# Reading the interface between a minibinder and an Lcl C-terminal domain

The binder covers a surface rich in aromatic side chains, drawn from strands, loops and helices, with polar and charged groups among them. This surface belongs to an Lcl C-terminal domain-containing protein from Campylobacterota.

Target sequence, possibly a single domain of the protein: MNKNQLTTRKSTALILGKSKSLLGVTKKLLEGKSSGLVNAKRDDISIIGDLMWEKESRMMNWYEATEYAKNLRLGGYDDWRLASKEELGDIVTLCGVELAVHDEDGWNDIWDKNQKNKAYQDCYKEKGFTSGFYWSSTDYANTINEALYVVFYYGYQGYDNKQFSYYVRCVRNGQ

Starting minibinder, 68 residues: MKEILEALLKIVADLNTEAGKRYKAKLESLKERGGSDEDPDEATATYFGAVIALQAISNALKKELAKQ

Binder helix 1 lays N16, Y23, K24 and L27 across target M59, F133, D160 and the stretch from F164 to Y167. Helix 2 runs from binder D41, beside target K125, over a group of target aromatic rings to binder Q55, beside target Y159.

All structures and effects on binding described here come from a structure prediction model, and none from an experiment. Each variant is compared with the current lead, which at first is the starting design.

## 1. N59Y

Predicted affinity is lower with N59Y, so the starting design remains the current lead. On helix 2, the asparagine only grazes target E104 and Y159, and the tyrosine finds no stable partner. The larger ring seems to bring bulk without useful packing, though such faint contacts explain little.

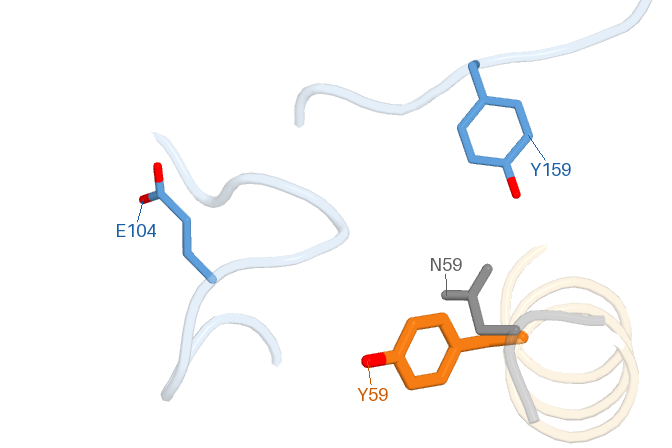
N59Y near target E104 and Y159, with the old side chain in gray, the new one in orange and target residues in blue. Dashes in these pictures mark polar contacts in a single prediction; a bond that most other predictions lack is treated as absent in the text.

## 2. Y47R

Y47R is expected to help, and this variant becomes the current lead. The helix 2 tyrosine rests against target F133 and Y166 and hydrogen bonds to the latter. Arginine keeps the F133 contact and the hydrogen bond while adding a salt bridge to target D160.

Its long stem can lie along a ring while its charged tip reaches a carboxylate. That pairing probably outweighs the packing lost against target Y166 and between binder A45 and target Y153.

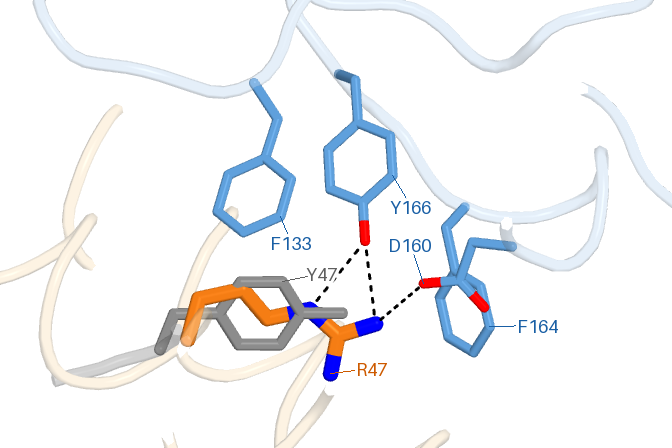
Y47R with target F133, D160, F164 and Y166.

## 3. D41E

D41E leaves predicted affinity about the same and is not kept. Either acid on helix 2 forms a salt bridge with target K125, touches Y153 and makes a backbone hydrogen bond to S131. Glutamate gives up a further hydrogen bond to that serine, but binder D39 now bonds to it, which may compensate.

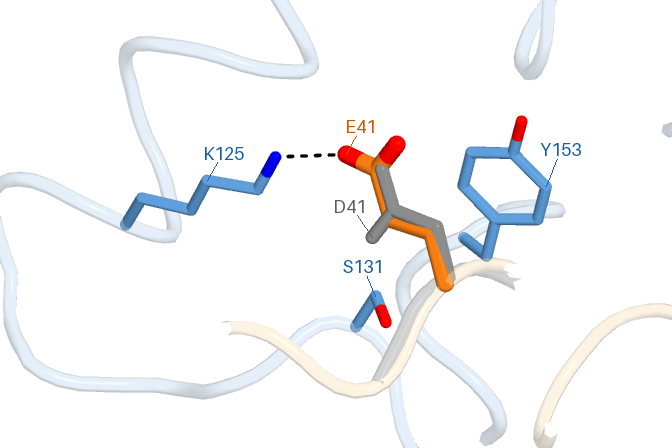
D41E with target K125, S131 and Y153.

## 4. N59K

No real change in binding is expected from N59K, and the current lead stands. Lysine, like asparagine, merely brushes target Y159. The added charge finds no acidic partner from this part of helix 2, so it presumably has little to contribute.

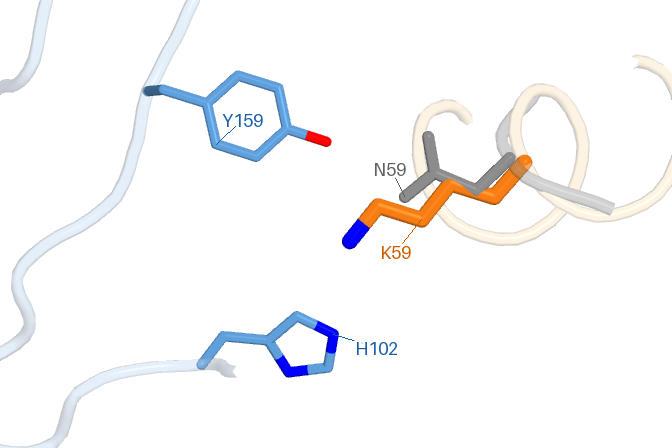
N59K beside target H102 and Y159.

## 5. F48Y

With F48Y, predicted affinity is much lower, and phenylalanine stays. This helix 2 ring nestles among target W111, F133, V151, Y154 and Y156. Tyrosine holds most of these neighbors but loses W111, while binder T17 gains a contact with target F164.

The only chemical difference is a hydroxyl. Burying one without a hydrogen bond partner is costly, so the likely reading is that this hydrophobic pocket accommodates neither its polarity nor its extra length well.

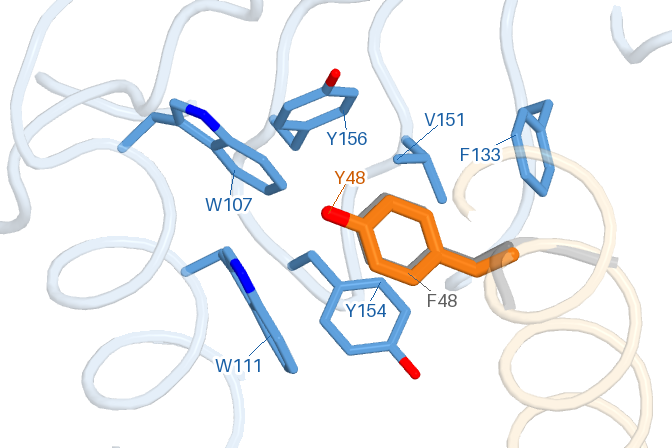
F48Y among target W107, W111, F133, V151, Y154 and Y156.

## 6. N16K

N16K is expected to hurt badly and is dropped. On helix 1, asparagine hydrogen bonds to target D160 and leans on F164. Lysine retains the F164 contact and forms a salt bridge with D160, while binder Q55 loses its hydrogen bond to the backbone of target Y159.

Why might a new salt bridge be unfavorable? In the current lead, binder R47 already pairs with target D160, so another cation may crowd the site and repel the arginine.

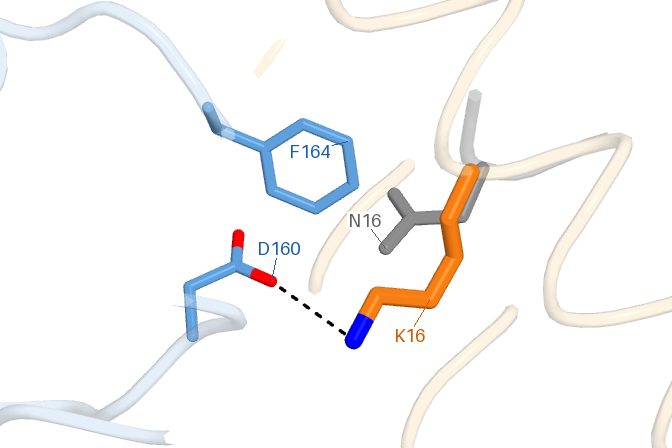
N16K with target D160 and F164.

## 7. P40Y

Predicted affinity is higher with P40Y, which joins Y47R in the current lead. Proline, near the start of helix 2, sits against target T130, whereas tyrosine only skims S131 and Y167. These contacts do not explain the gain. Removing proline's rigid ring may let the helix settle differently, but that is conjecture.

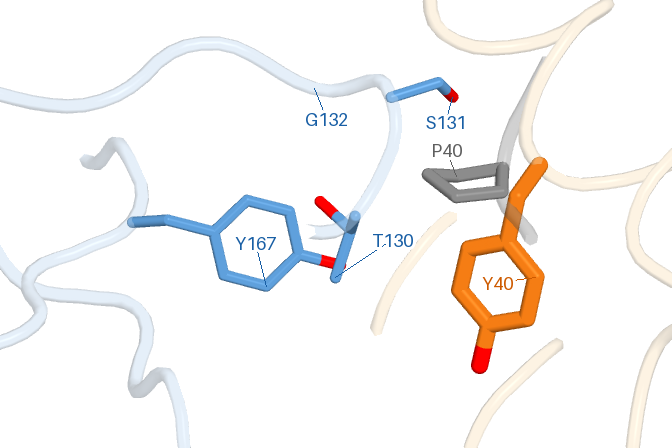
P40Y near target T130, S131, G132 and Y167.

## 8. K31E

K31E makes little difference to predicted affinity and is not carried forward. The helix 1 lysine has only a glancing contact with target E56, and glutamate has no lasting contact at all. Tolerance of a charge reversal suggests that the attraction to E56 matters little.

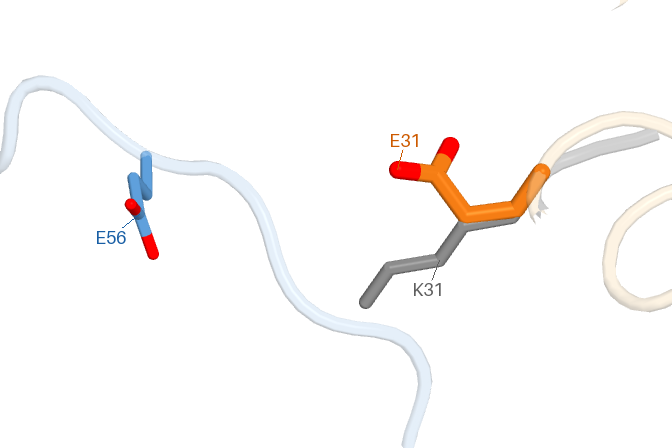
K31E near target E56.

## 9. K24E

Predicted affinity holds steady with K24E, so the current lead keeps its lysine. That helix 1 residue lies against target S165. Glutamate does too, adding a hydrogen bond to the serine and a contact with target M59. The new bond may simply replace one with water, leaving no net benefit.

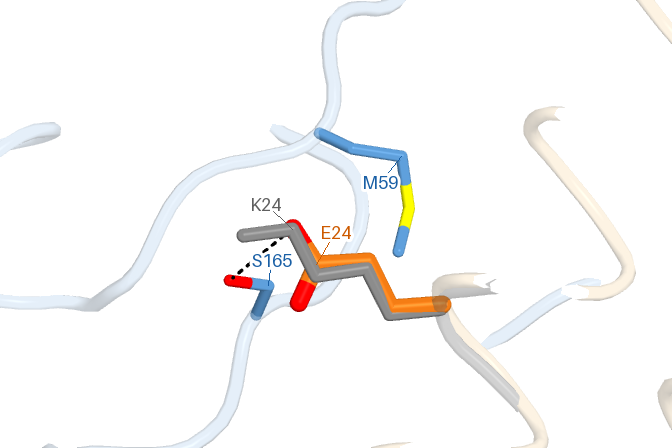
K24E with target M59 and S165.

## 10. N16M

N16M is expected neither to help nor to hurt, and is set aside. Methionine stays against target F164 but gives up the hydrogen bond to D160. Elsewhere, binder R47 gains packing with target Y166, and binder N59 bonds to target Y159. Either these offset the loss, or the original bond is worth little.

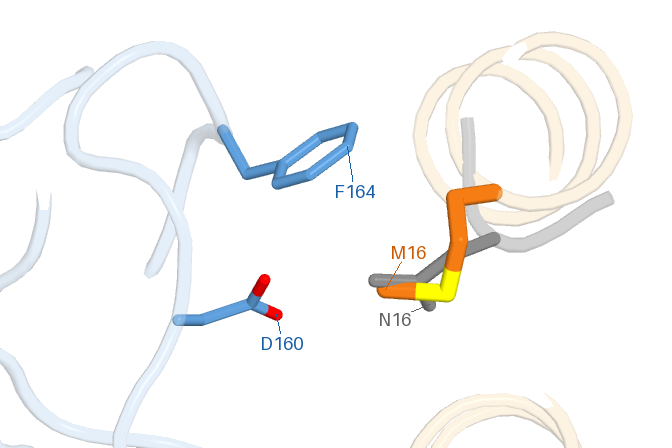
N16M beside target D160 and F164.

## 11. I52L

The I52L variant matches the current lead in predicted affinity and does not replace it. Isoleucine on helix 2 contacts target Y156, and leucine reaches W111 as well. The two side chains share size and hydrophobicity, and their different branching appears unimportant here.

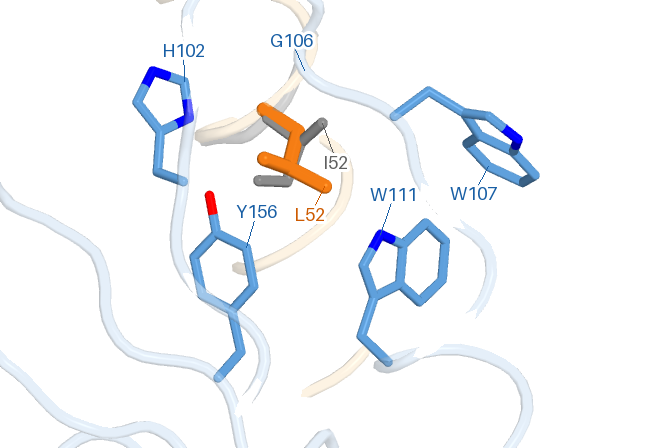
I52L among target H102, G106, W107, W111 and Y156.

## 12. N16T

With N16T, predicted affinity is essentially unchanged, and asparagine stays. Threonine maintains the contact with target F164 and loses the hydrogen bond to D160. No compensating contact appears this time, which strengthens the inference that the bond is dispensable.

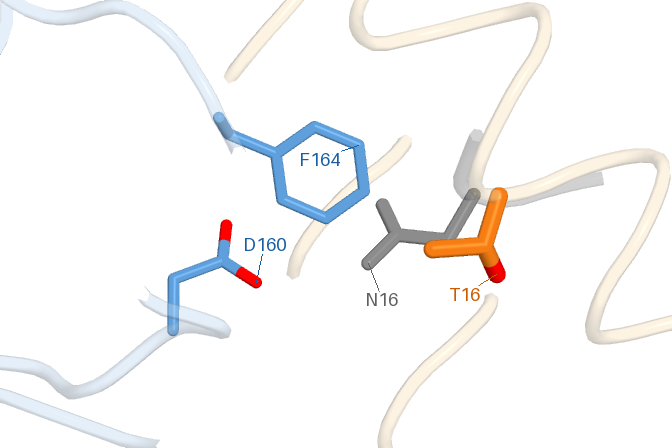
N16T with target D160 and F164.

## 13. Q55R

Q55R is predicted to be neutral for binding and is not adopted. The helix 2 glutamine lies against target Y159 and bonds to its backbone. Arginine does the same and adds hydrogen bonds to target Y149 and Y156, while binder K24 picks up target M59.

However, binder N16 loses its bond to target D160, and binder F48 loses touch with target V151. Local gains may be cancelled by a looser fit elsewhere.

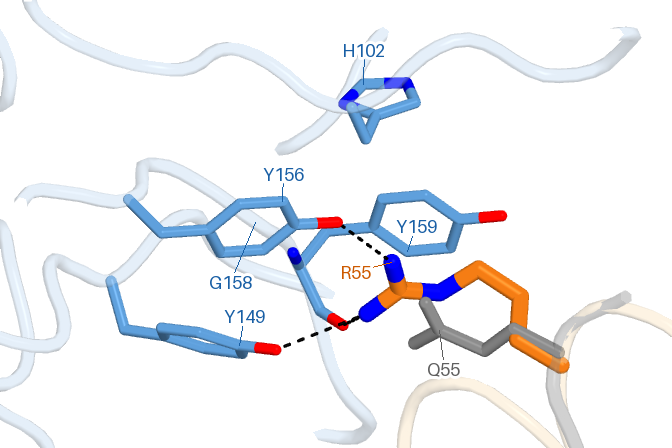
Q55R with target H102, Y149, Y156, G158 and Y159.

## 14. Y23E

Y23E gives far lower predicted affinity and is discarded. From helix 1, tyrosine fits against target M59, F133 and Y166 and hydrogen bonds to the backbone of F133. Glutamate sustains none of this. A shorter, charged side chain is a poor match for these largely nonpolar neighbors, and the lost packing and hydrogen bond together probably account for the drop.

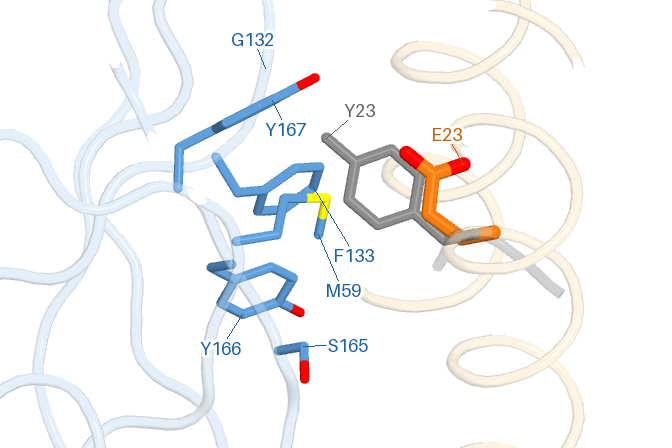
Y23E among target M59, G132, F133, S165, Y166 and Y167.

## 15. N16S

Expected binding is about the same with N16S, leaving the current lead in place. Serine makes no bond to target D160 and hardly reaches F164. As with methionine, binder R47 gains packing with target Y166 and binder N59 bonds to target Y159. Since varied neutral residues are tolerated, lysine's charge looks like the cause of its penalty.

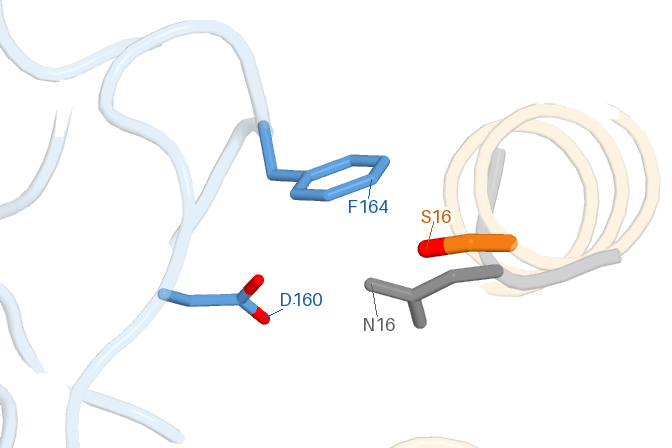
N16S near target D160 and F164.

## 16. V51L

V51L has no appreciable effect on predicted affinity, so valine is retained. On helix 2 it touches target F133, and leucine extends to Y149 and D160 too. The extra packing may be balanced by the cost of placing a nonpolar group against a carboxylate.

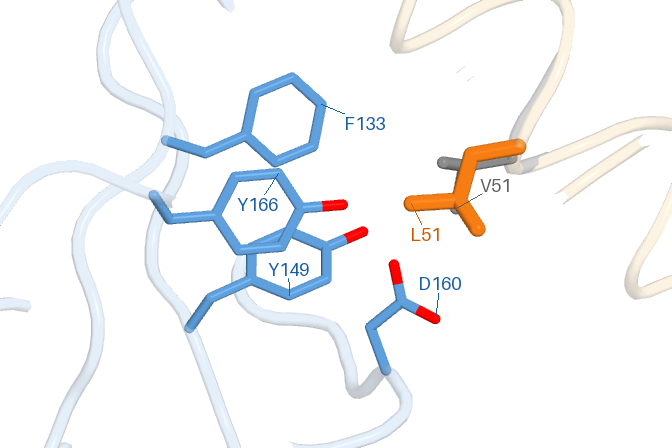
V51L with target F133, Y149, D160 and Y166.

## What this target wants from a binder

The best design overall is Y47R+P40Y, and its predicted affinity is much higher than that of the starting design. Its interface is modelled with confidence.

Final sequence: MKEILEALLKIVADLNTEAGKRYKAKLESLKERGGSDEDYDEATATRFGAVIALQAISNALKKELAKQ

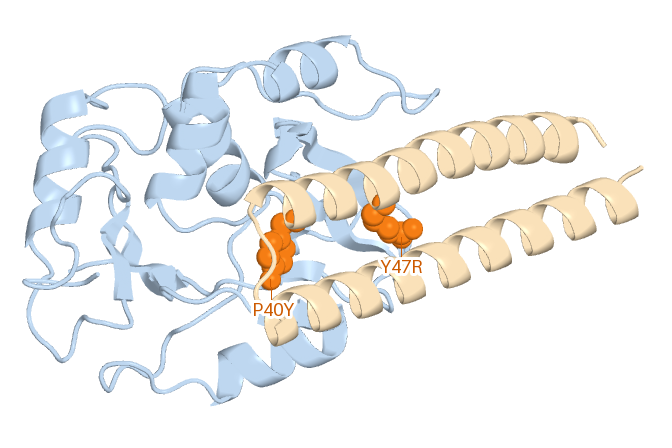
The final complex, with the target in pale blue, the binder in pale orange and the side chains of Y47R+P40Y as orange spheres.

The predictions favor an aromatic anchor on each binder helix: tyrosine at 23, against target M59, F133 and Y166, and phenylalanine at 48, in the pocket that includes target W111. They prefer arginine to tyrosine at binder position 47, where it pairs with target D160, and tyrosine to proline at 40, for reasons the contacts leave open.

Around this core, the predictions allow more freedom. Binder position 41 accepts either acid opposite target K125, positions 51 and 52 accept leucine in place of their original aliphatic residues, and 55 accepts glutamine or arginine. Position 16 takes every neutral residue tried. Binder L27 and T44 also sit in the interface, but no variant tests them.

The replacements most strongly disfavored are an added hydroxyl at binder position 48, an acid at 23 and a lysine at 16 alongside R47. Tyrosine at 59 carries a smaller penalty. Extra contacts alone, as at binder positions 24, 51 and 52, are not enough to raise predicted affinity.